Biochemist: The target is a MoaD/ThiS family protein from bacteria, and the binder is a 94-residue minibinder. Structures and outcomes alike are computed here; no assay stands behind any of them.
Target sequence: MENFPKPIKIKIFYDKDLKEITQKNSEESIVSEGIYFIDLLYFIFSSYPEISKIFPPGKLGLLLNGERPNEFDILEDGDEVSLIGVKEVEETRWN
Starting binder: SERELRRRALAALRRARREARDPRDRRDIEAAIRRVEEPGPLSPNVRLFARTVVEMGLTKEEVLDLYRAMSRGGPDAFHDGVLQIRVARRLRAQ

In silico complex, binder last:
């Protein structure tokens, strides 16, 4: 007997700069309920290895339902994830 | 312990400094070293930076990317960068 977590649908949005890699503005991903936000990122970066090459740490913005994600946020059916290319670093220093 | 974290982070940052050929890169790594060396408790962002350097075994390039995000990119860029590094490490473990 198998216990199967229910499938959920996540909508992933790619901004103008990410569309050059993914060739789409958005896509639906079917994942198991109970996965964490970081698990979805793992799937995305596995599917599109160029994202991390073109947008290194500090140059890629991440949103979950329009808000800043936490690593272990549990995804729910209908959640919206956005990837945003940040090509310029602000010159103002934070301290 | 924070003393141990500081010691290990400084060792890693000094290694990155030795690898840096570009004077601008070297200056940024030296600035990172100064932030970790400062007496007193590490600020939350500097502590997270130091932990990430040590725990994820950052390359020189990753040290620079993350420090620049922390110092010049604002808090969202820095924390998103930490998440991106953690994912990259999981991909390598495959």
């Amino acid at each position: 007997m198998e216990n199967f977590p229910k499938p959920i649908k996540i909508k992933i949005f790619y901004d103008k700069d990410l569309k050059e890699i993914t060739q789409k503005n958005s896509e639906e991903s079917i994942v198991s309920e109970g996965i964490y936000f970081i698990d979805l990122l793992y799937f995305i970066f596995s599917s599109y290895p160029e994202i991390s090459k073109i947008f290194p740490p500090g140059k890629l913005g991440l949103l979950l339902n329009g808000e800043r994600p936490n690593e272990f946020d549990i995804l729910e059916d209908g959640d919206e994830v956005s990837l945003i290319g940040v090509k310029e670093v602000e010159e103002t220093r934070w301290n | 312990s924070e003393r141990e974290l500081r010691r290990r982070a400084l060792a890693a940052l000094r290694r990155a400094r030795r690898e840096a050929r570009d004077p601008r890169d070297r200056r940024d790594i030296e600035a990172a070293i100064r932030r970790v060396e400062e007496p007193g408790p590490l600020s939350p962002n500097v502590r997270l930076f130091a932990r990430t350097v040590v725990e994820m075994g950052l390359t020189k390039e990753e040290v620079l990317d993350l420090y620049r995000a922390m110092s010049r990119g604002g808090p969202d860029a820095f924390h998103d960068g930490v998440l991106q590094i953690r994912v990259a490490r999981r991909l390598r473990a495959q």

Biochemist: The start is our first current lead. Take Ile85Glu/Leu91Tyr, both on the binder's helix 5. Ile85 packs on the target's Pro57, and Leu91 on its Tyr42, Phe45 and Ser46. Tell me whether the pair affects how the binder binds the target.

Structural biologist: It seems to: predicted binding weakens greatly, so the lead stays. The model offers no reliable pose, hence no new contacts to read. A likely reason is that Glu85 puts a charge where a greasy side chain met a proline, though the pair was only tested together.

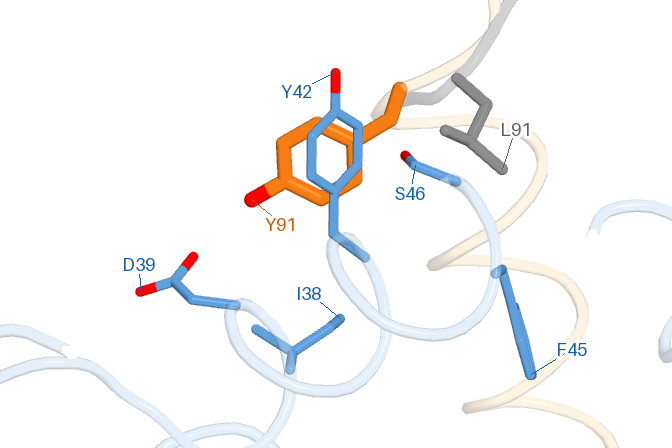
Binder Leu91Tyr beside target Asp39, Tyr42, Phe45 and Ser46, with the old side chain gray, the new one orange and the target's residues blue. In every panel, a dashed line is a polar contact in that particular model; the text counts only contacts that most of the models share.

Biochemist: Next, Gly81Tyr/Leu83Gln/Ile85Tyr, again on helix 5. Gly81 only grazes the target's Pro57 and Gly58, Leu83 packs on Leu62 and Glu71, and Ile85 sits on Pro57. If I introduce all three, does binding go down?

Structural biologist: Yes, it is predicted to drop a long way, and the lead is unchanged. Again no trustworthy placement emerges. Perhaps bulk at Gly81 crowds a close approach while Gln83 gives up greasy contact, but nothing separates the three.

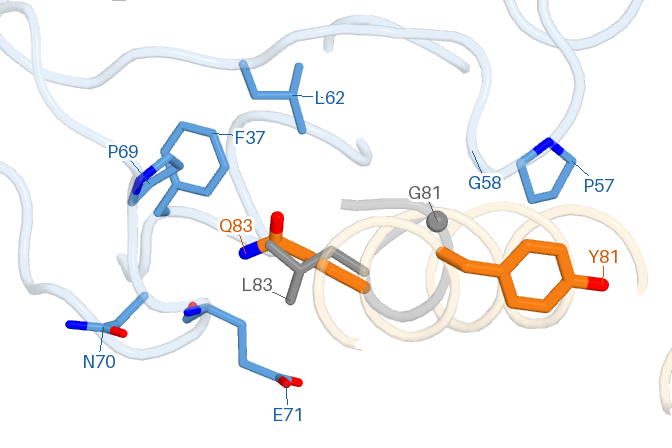
Binder Gly81Tyr and Leu83Gln near target Phe37, Pro57, Leu62 and Glu71.

Biochemist: True or false: the Ser71Tyr/Ile85Arg variant would outperform the current lead in binding the target? Ser71, on helix 4, has no steady target contact; Ile85 still packs on Pro57.

Structural biologist: False; the computed ranking puts it far behind, and the lead remains. The interface isn't modelled with confidence. Arg85 swaps a nonpolar side chain for a charged one against a proline, which may hurt, but Tyr71 could share the blame.

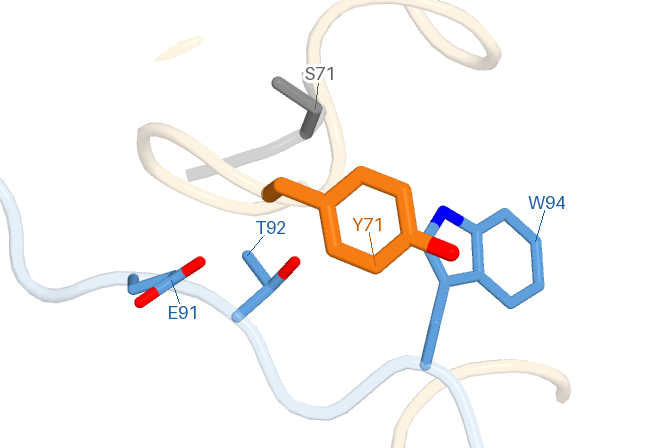
Binder Ser71Tyr near target Glu91, Thr92 and Trp94.

Biochemist: Now Gly74Leu/Gly81Tyr/Leu91Met. Gly74 is in a loop without steady contact, Gly81 grazes Pro57 and Gly58, and Leu91 packs on Tyr42, Phe45 and Ser46. Does this design change binding?

Structural biologist: It appears to: predicted binding weakens sharply, so we keep the lead. No dependable contacts can be listed. Leu to Met is a mild, nonpolar swap, so the added bulk at the two glycines looks the likelier problem, without proof.

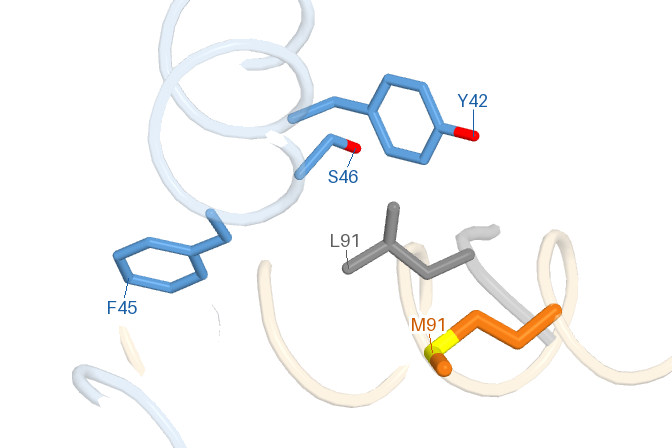
Binder Leu91Met near target Tyr42, Phe45 and Ser46.

Biochemist: Consider Asp65Asn/Gly73Phe/Gln84Glu. On helix 4, Asp65 packs on Pro57 and Gly73 just brushes Val89. On helix 5, Gln84 packs on Phe45, Pro57 and Leu60, and its side chain hydrogen-bonds to the backbone of Phe55. Does binding go down?

Structural biologist: Yes, predicted binding drops, plainly though not drastically, and the lead holds. The pose is too uncertain to show what replaces those contacts. Glu84 adds a charge among largely nonpolar neighbors, one possible cost among three replacements.

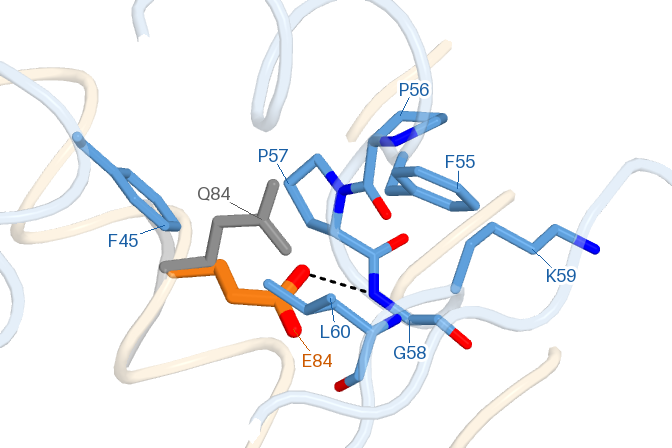
Binder Gln84Glu near target Phe45, Phe55, Pro57 and Leu60.

Biochemist: True or false: Asp65Ala/Gly81Lys would beat the current lead? Asp65 packs on Pro57, and Gly81 lightly touches Pro57 and Gly58.

Structural biologist: False; it is expected to do far worse, and the lead stands. The model can't settle the interface. Ala65 offers less surface to the proline, and Lys81 brings length and charge to a spot that held no side chain; either could contribute.

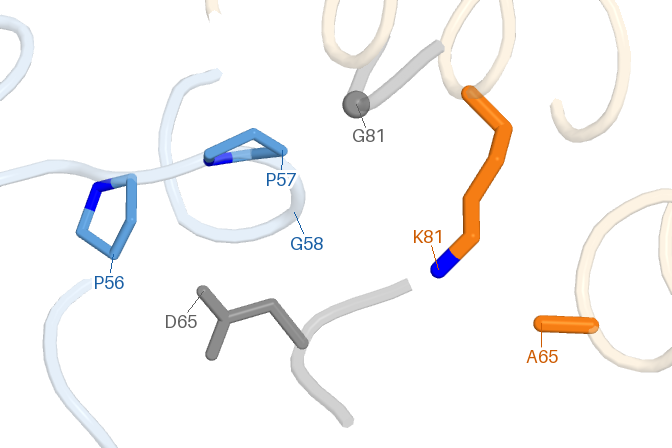
Binder Asp65Ala and Gly81Lys near target Pro56, Pro57 and Gly58.

Biochemist: Asp65Asn returns, this time with Ser71Ala. Asp65 packs on Pro57; Ser71 has no steady contact. Does the pair matter to binding?

Structural biologist: It seems to: predicted binding weakens, a plain loss, so nothing carries forward. Here the pose is readable. Asn65 makes only glancing contact with Pro56 and Pro57, and Ala71 still touches nothing steadily. The thinner contact at 65 is the likeliest visible reason.

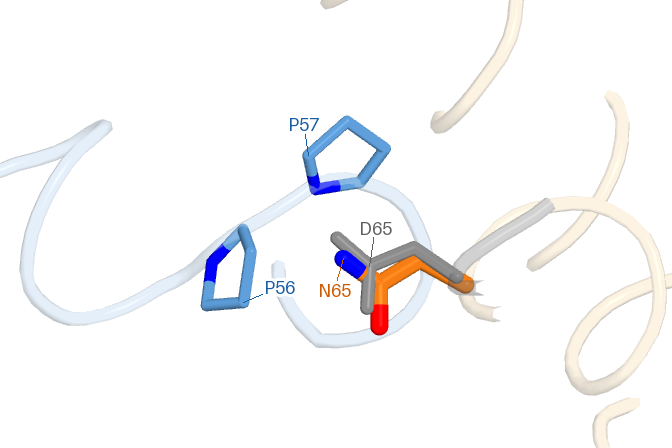
Binder Asp65Asn near target Pro56 and Pro57.

Biochemist: What about Asp76Gly/Asp80Pro/Gly81Asp on helix 5? Asp76 forms a salt bridge with the target's Arg68. Asp80 packs on Leu62 and its side chain hydrogen-bonds to that residue's backbone. Gly81 grazes Pro57 and Gly58. Does binding fall?

Structural biologist: Yes, steeply, by prediction, and the lead is kept. No firm pose results. Gly76 cannot make the salt bridge, and proline tends to disrupt a helix, so the binder's own fold may suffer too.

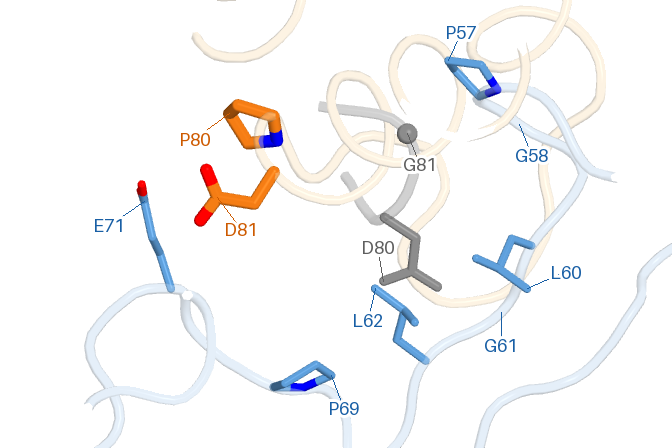
Binder Asp80Pro and Gly81Asp, overlaid on the earlier pose, near target Pro57, Gly58 and Leu62.

Biochemist: True or false: Leu83Ala/Arg86His would outperform the lead? Leu83 packs on Leu62 and Glu71, while Arg86 packs on Glu71 and forms a salt bridge with it.

Structural biologist: False; it is predicted to underperform by a wide margin, leaving the lead in place. Its contacts can't be trusted. Ala83 is smaller and His86 is a weaker partner for an acid, so both changes plausibly cost something.

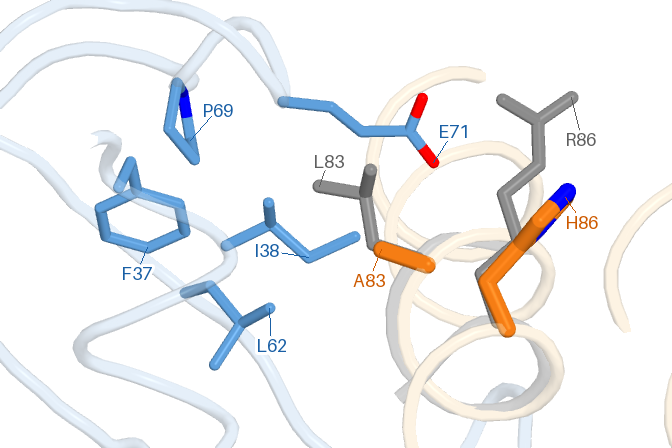
Binder Leu83Ala and Arg86His near target Phe37, Leu62 and Glu71.

Biochemist: Leu91Tyr comes back, now with Asp65Leu. Leu91 packs on Tyr42, Phe45 and Ser46, and Asp65 on Pro57. Does this design alter binding?

Structural biologist: It doesn't appear to: predicted binding is about level, so the lead isn't replaced. Leu65 still packs on Pro57. Tyr91 hydrogen-bonds to the target's Asp39 and packs on it and Tyr42, but no longer on Phe45 or Ser46. Elsewhere, contacts with Trp94 appear while Asp80 loses its hydrogen bond to Leu62's backbone. Gains and losses may roughly cancel.

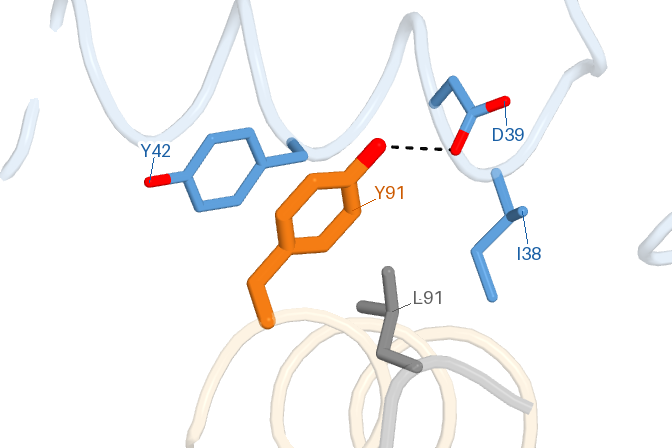
Binder Leu91Tyr near target Ile38, Asp39 and Tyr42, with the old binder overlaid on the new pose.

Biochemist: Try Gln84Leu/Val87Trp. Gln84 packs on Phe45, Pro57 and Leu60 and hydrogen-bonds to Phe55's backbone; Val87 packs on Ile38, Leu41, Tyr42 and Phe45. Does binding go down?

Structural biologist: Yes, a plain predicted drop, and the lead survives. The new arrangement isn't resolved with confidence. Leu84 can't make the side-chain hydrogen bond, and Trp87 may be too large for its space; the pair can't be untangled.

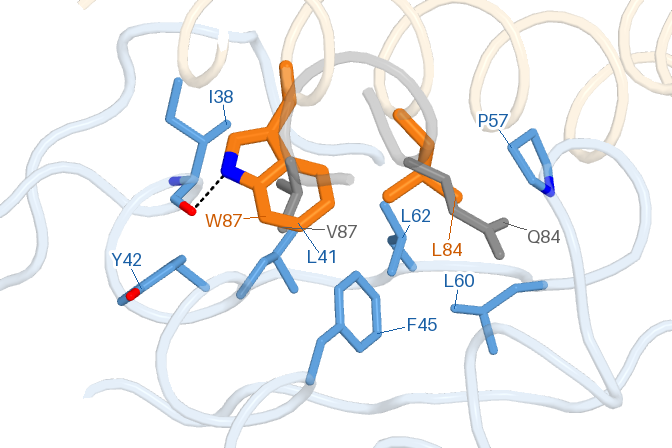
Binder Gln84Leu and Val87Trp near target Ile38, Leu41, Tyr42, Phe45 and Pro57.

Biochemist: True or false: Asp65Glu/Ser71Thr would rank above the current lead? Asp65 packs on Pro57, and Ser71 has no steady contact.

Structural biologist: False; the model ranks it far lower, and the lead is retained. With no sound pose, the contacts don't explain why two such small changes cost so much. Glu65 keeps the negative charge, so loss of charge isn't the answer there.

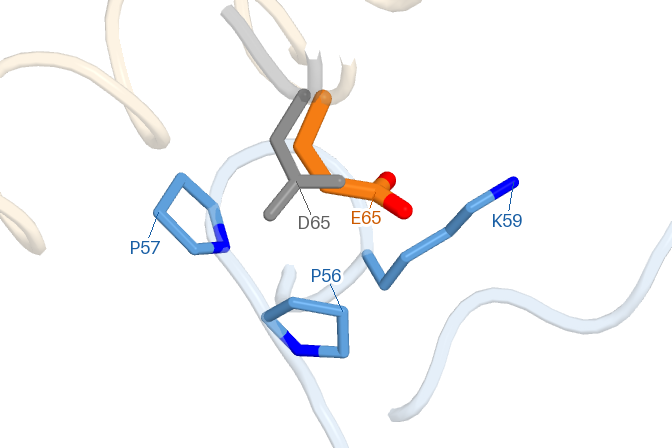
Binder Asp65Glu near target Pro56, Pro57 and Lys59.

Biochemist: Now Asp65Tyr/Ala77Gln/Ile85Val. Asp65 and Ile85 both pack on Pro57; Ala77, on helix 5, just brushes Gly58. Does this trio affect binding?

Structural biologist: It seems to: predicted binding improves, and this becomes the current lead. Tyr65 packs on both Pro56 and Pro57, Val85 keeps Pro57, and Gln77 lightly touches Gly58 and Val86. Arg35, Val46 and Phe49 of the binder also gain packing on the target's Trp94. An aromatic ring suits prolines, a plausible reason, though credit belongs to the trio.

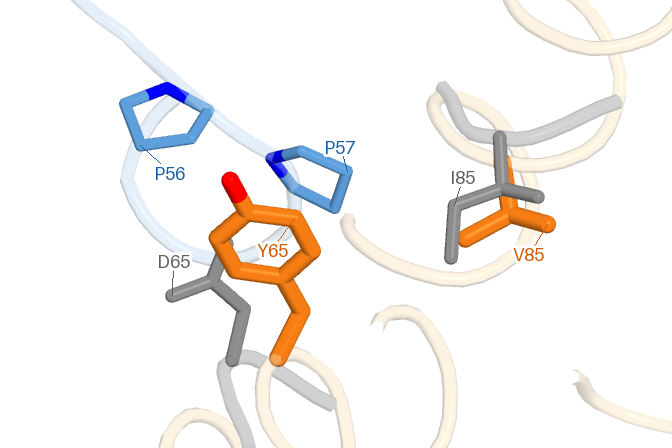
Binder Asp65Tyr and Ile85Val near target Pro56 and Pro57.

Biochemist: On that new lead, take Asn45Leu/Gly73Tyr/Asp80Met. Asn45, on helix 3, packs on the target's Trp94 and Asn95 and hydrogen-bonds to Arg93's backbone. Gly73 skims Thr92. Asp80 packs on Leu62 and hydrogen-bonds to its backbone. Does binding go down?

Structural biologist: Yes, predicted binding falls heavily, so the trio is dropped. The pose is unreliable. Leu45 and Met80 both lack the polar groups behind those hydrogen bonds, which may explain part of it.

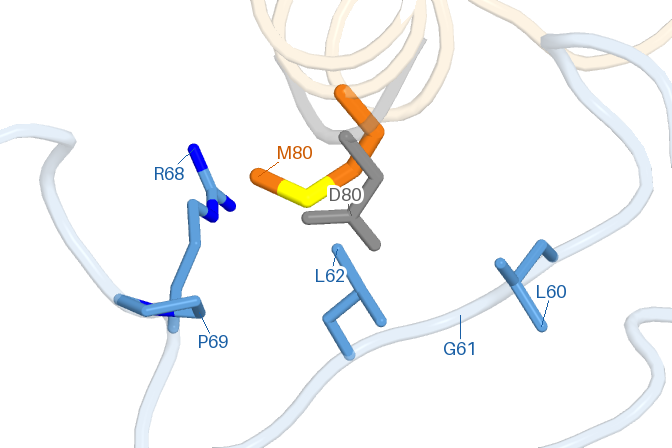
Binder Asp80Met near target Leu60, Leu62, Arg68 and Pro69.

Biochemist: True or false: Arg86Tyr/Val87Ala would outperform the lead? Arg86 packs on Glu71 and forms a salt bridge with it; Val87 packs on Ile38, Leu41, Tyr42 and Phe45.

Structural biologist: False; it is predicted to trail badly, and the lead continues. No solid contacts replace the old ones. Tyr86 lacks the positive charge that pairs with Glu71, and Ala87 has less nonpolar surface, so either could be costly.

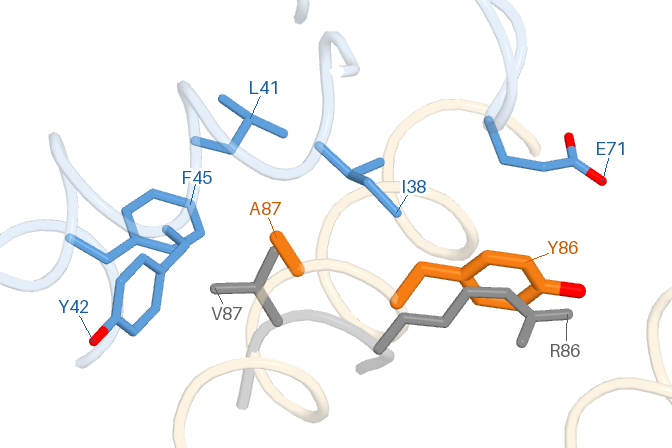
Binder Arg86Tyr and Val87Ala near target Ile38, Leu41, Tyr42, Phe45 and Glu71.

Biochemist: Then Tyr67Asp/His79Asn. Tyr67, on helix 4, packs on Trp94. His79, on helix 5, packs on Arg68 and its side chain hydrogen-bonds to Pro69's backbone. Is binding affected?

Structural biologist: It seems so: predicted binding weakens greatly, and the lead is untouched. The model doesn't commit to an interface. Asp67 trades an aromatic ring for a small charged group beside a tryptophan, a probable cost, but His79Asn isn't cleared.

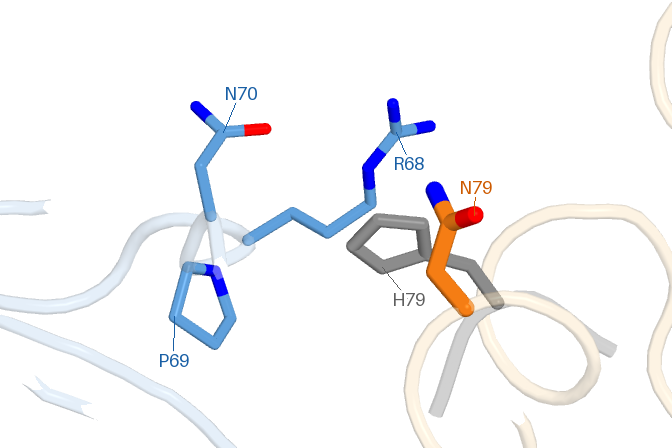
Binder His79Asn near target Arg68, Pro69 and Asn70.

Biochemist: Arg6Lys/Ala88Glu is next. Arg6 on helix 1 and Ala88 on helix 5 both lack steady target contact. If I introduce them, does binding go down?

Structural biologist: No, it goes up, by a large predicted margin, and this design becomes the current lead. Glu88 now packs on the target's Phe45, Ser52 and Pro57, while Lys6 still touches nothing steadily. Hydrogen bonds from Ser71 to Trp94 and from Gln84 to Pro56's backbone disappear. The longer side chain at 88 probably helps by reaching the target, but the two replacements weren't separated.

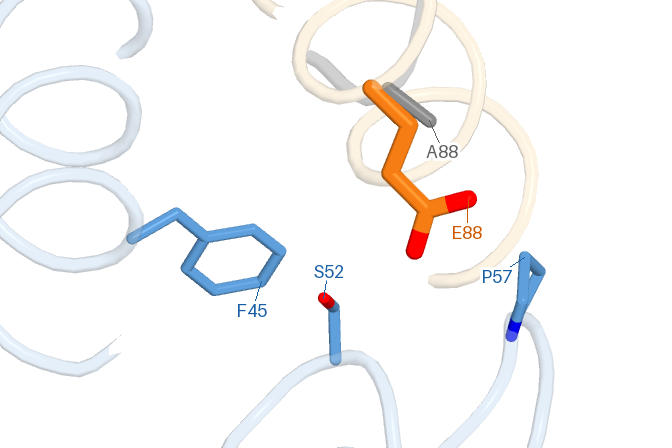
Binder Ala88Glu near target Phe45, Ser52 and Pro57.

Biochemist: Last, true or false: Val46Leu/Met70Leu would outperform that lead? Val46 on helix 3 and Met70 on helix 4 both pack on Trp94.

Structural biologist: False; the two are predicted to tie, so the lead stays. Leu46 and Leu70 both still pack on Trp94. One nonpolar side chain stands in for another, which likely explains the level result.

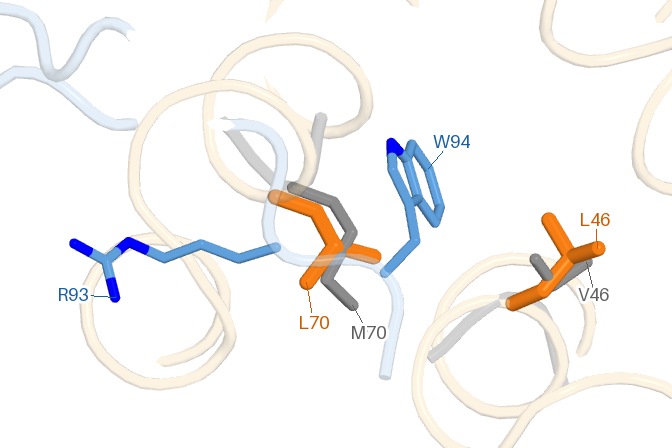
Binder Val46Leu and Met70Leu near target Arg93 and Trp94.

Biochemist: So which design finishes as the best, and what does it carry?

Structural biologist: The one with Arg6Lys, Asp65Tyr, Ala77Gln, Ile85Val and Ala88Glu, predicted to bind far better than the start.
Final binder: SERELKRRALAALRRARREARDPRDRRDIEAAIRRVEEPGPLSPNVRLFARTVVEMGLTKEEVLYLYRAMSRGGPDQFHDGVLQVRVERRLRAQ

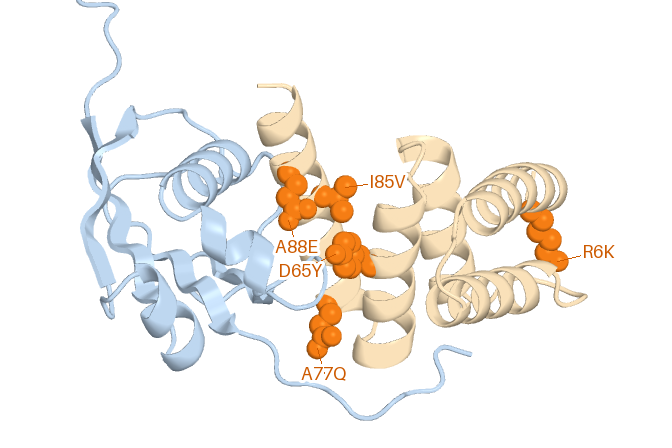
The whole final complex, target pale blue and binder pale orange, with side chains that differ from the start as orange spheres.

Biochemist: What, then, does this target want from a binder?

Structural biologist: The predictions favor a helix 5 that alternates greasy and charged contacts. Leu83, Val87 and Leu91 cover the nonpolar patch around the target's Ile38, Tyr42, Phe45 and Leu62. Shrinking 83 or 87, or making 87 a tryptophan, appears only in losing combinations. Position 91 is more forgiving: Tyr held level in one pairing and lost in another.

Around that patch, charges should match. Asp76 faces the target's Arg68, Arg86 faces Glu71, and Arg90 faces Asp39, though Arg90 was never varied. Asp80, Gln84 and His79 supply side-chain hydrogen bonds to the target's backbone, and every design that replaced one of them lost.

At the prolines, 65 seems to favor an aromatic: Tyr was in a winning trio, Leu in a tie, and Asn, Ala and Glu only in losses. Position 85 is best kept small and nonpolar, since Val won in company while Glu, Arg and Tyr all lost in company. Glu88 adds useful reach, probably. Gly81 is safest left bare, as Tyr, Lys and Asp there each came with a loss.

Trp94 wants nonpolar or aromatic neighbors: Tyr67, Phe49, and either Val or Leu at 46 and Met or Leu at 70. Most of these replacements were tested in groups, so treat each rule as a lean rather than a proof.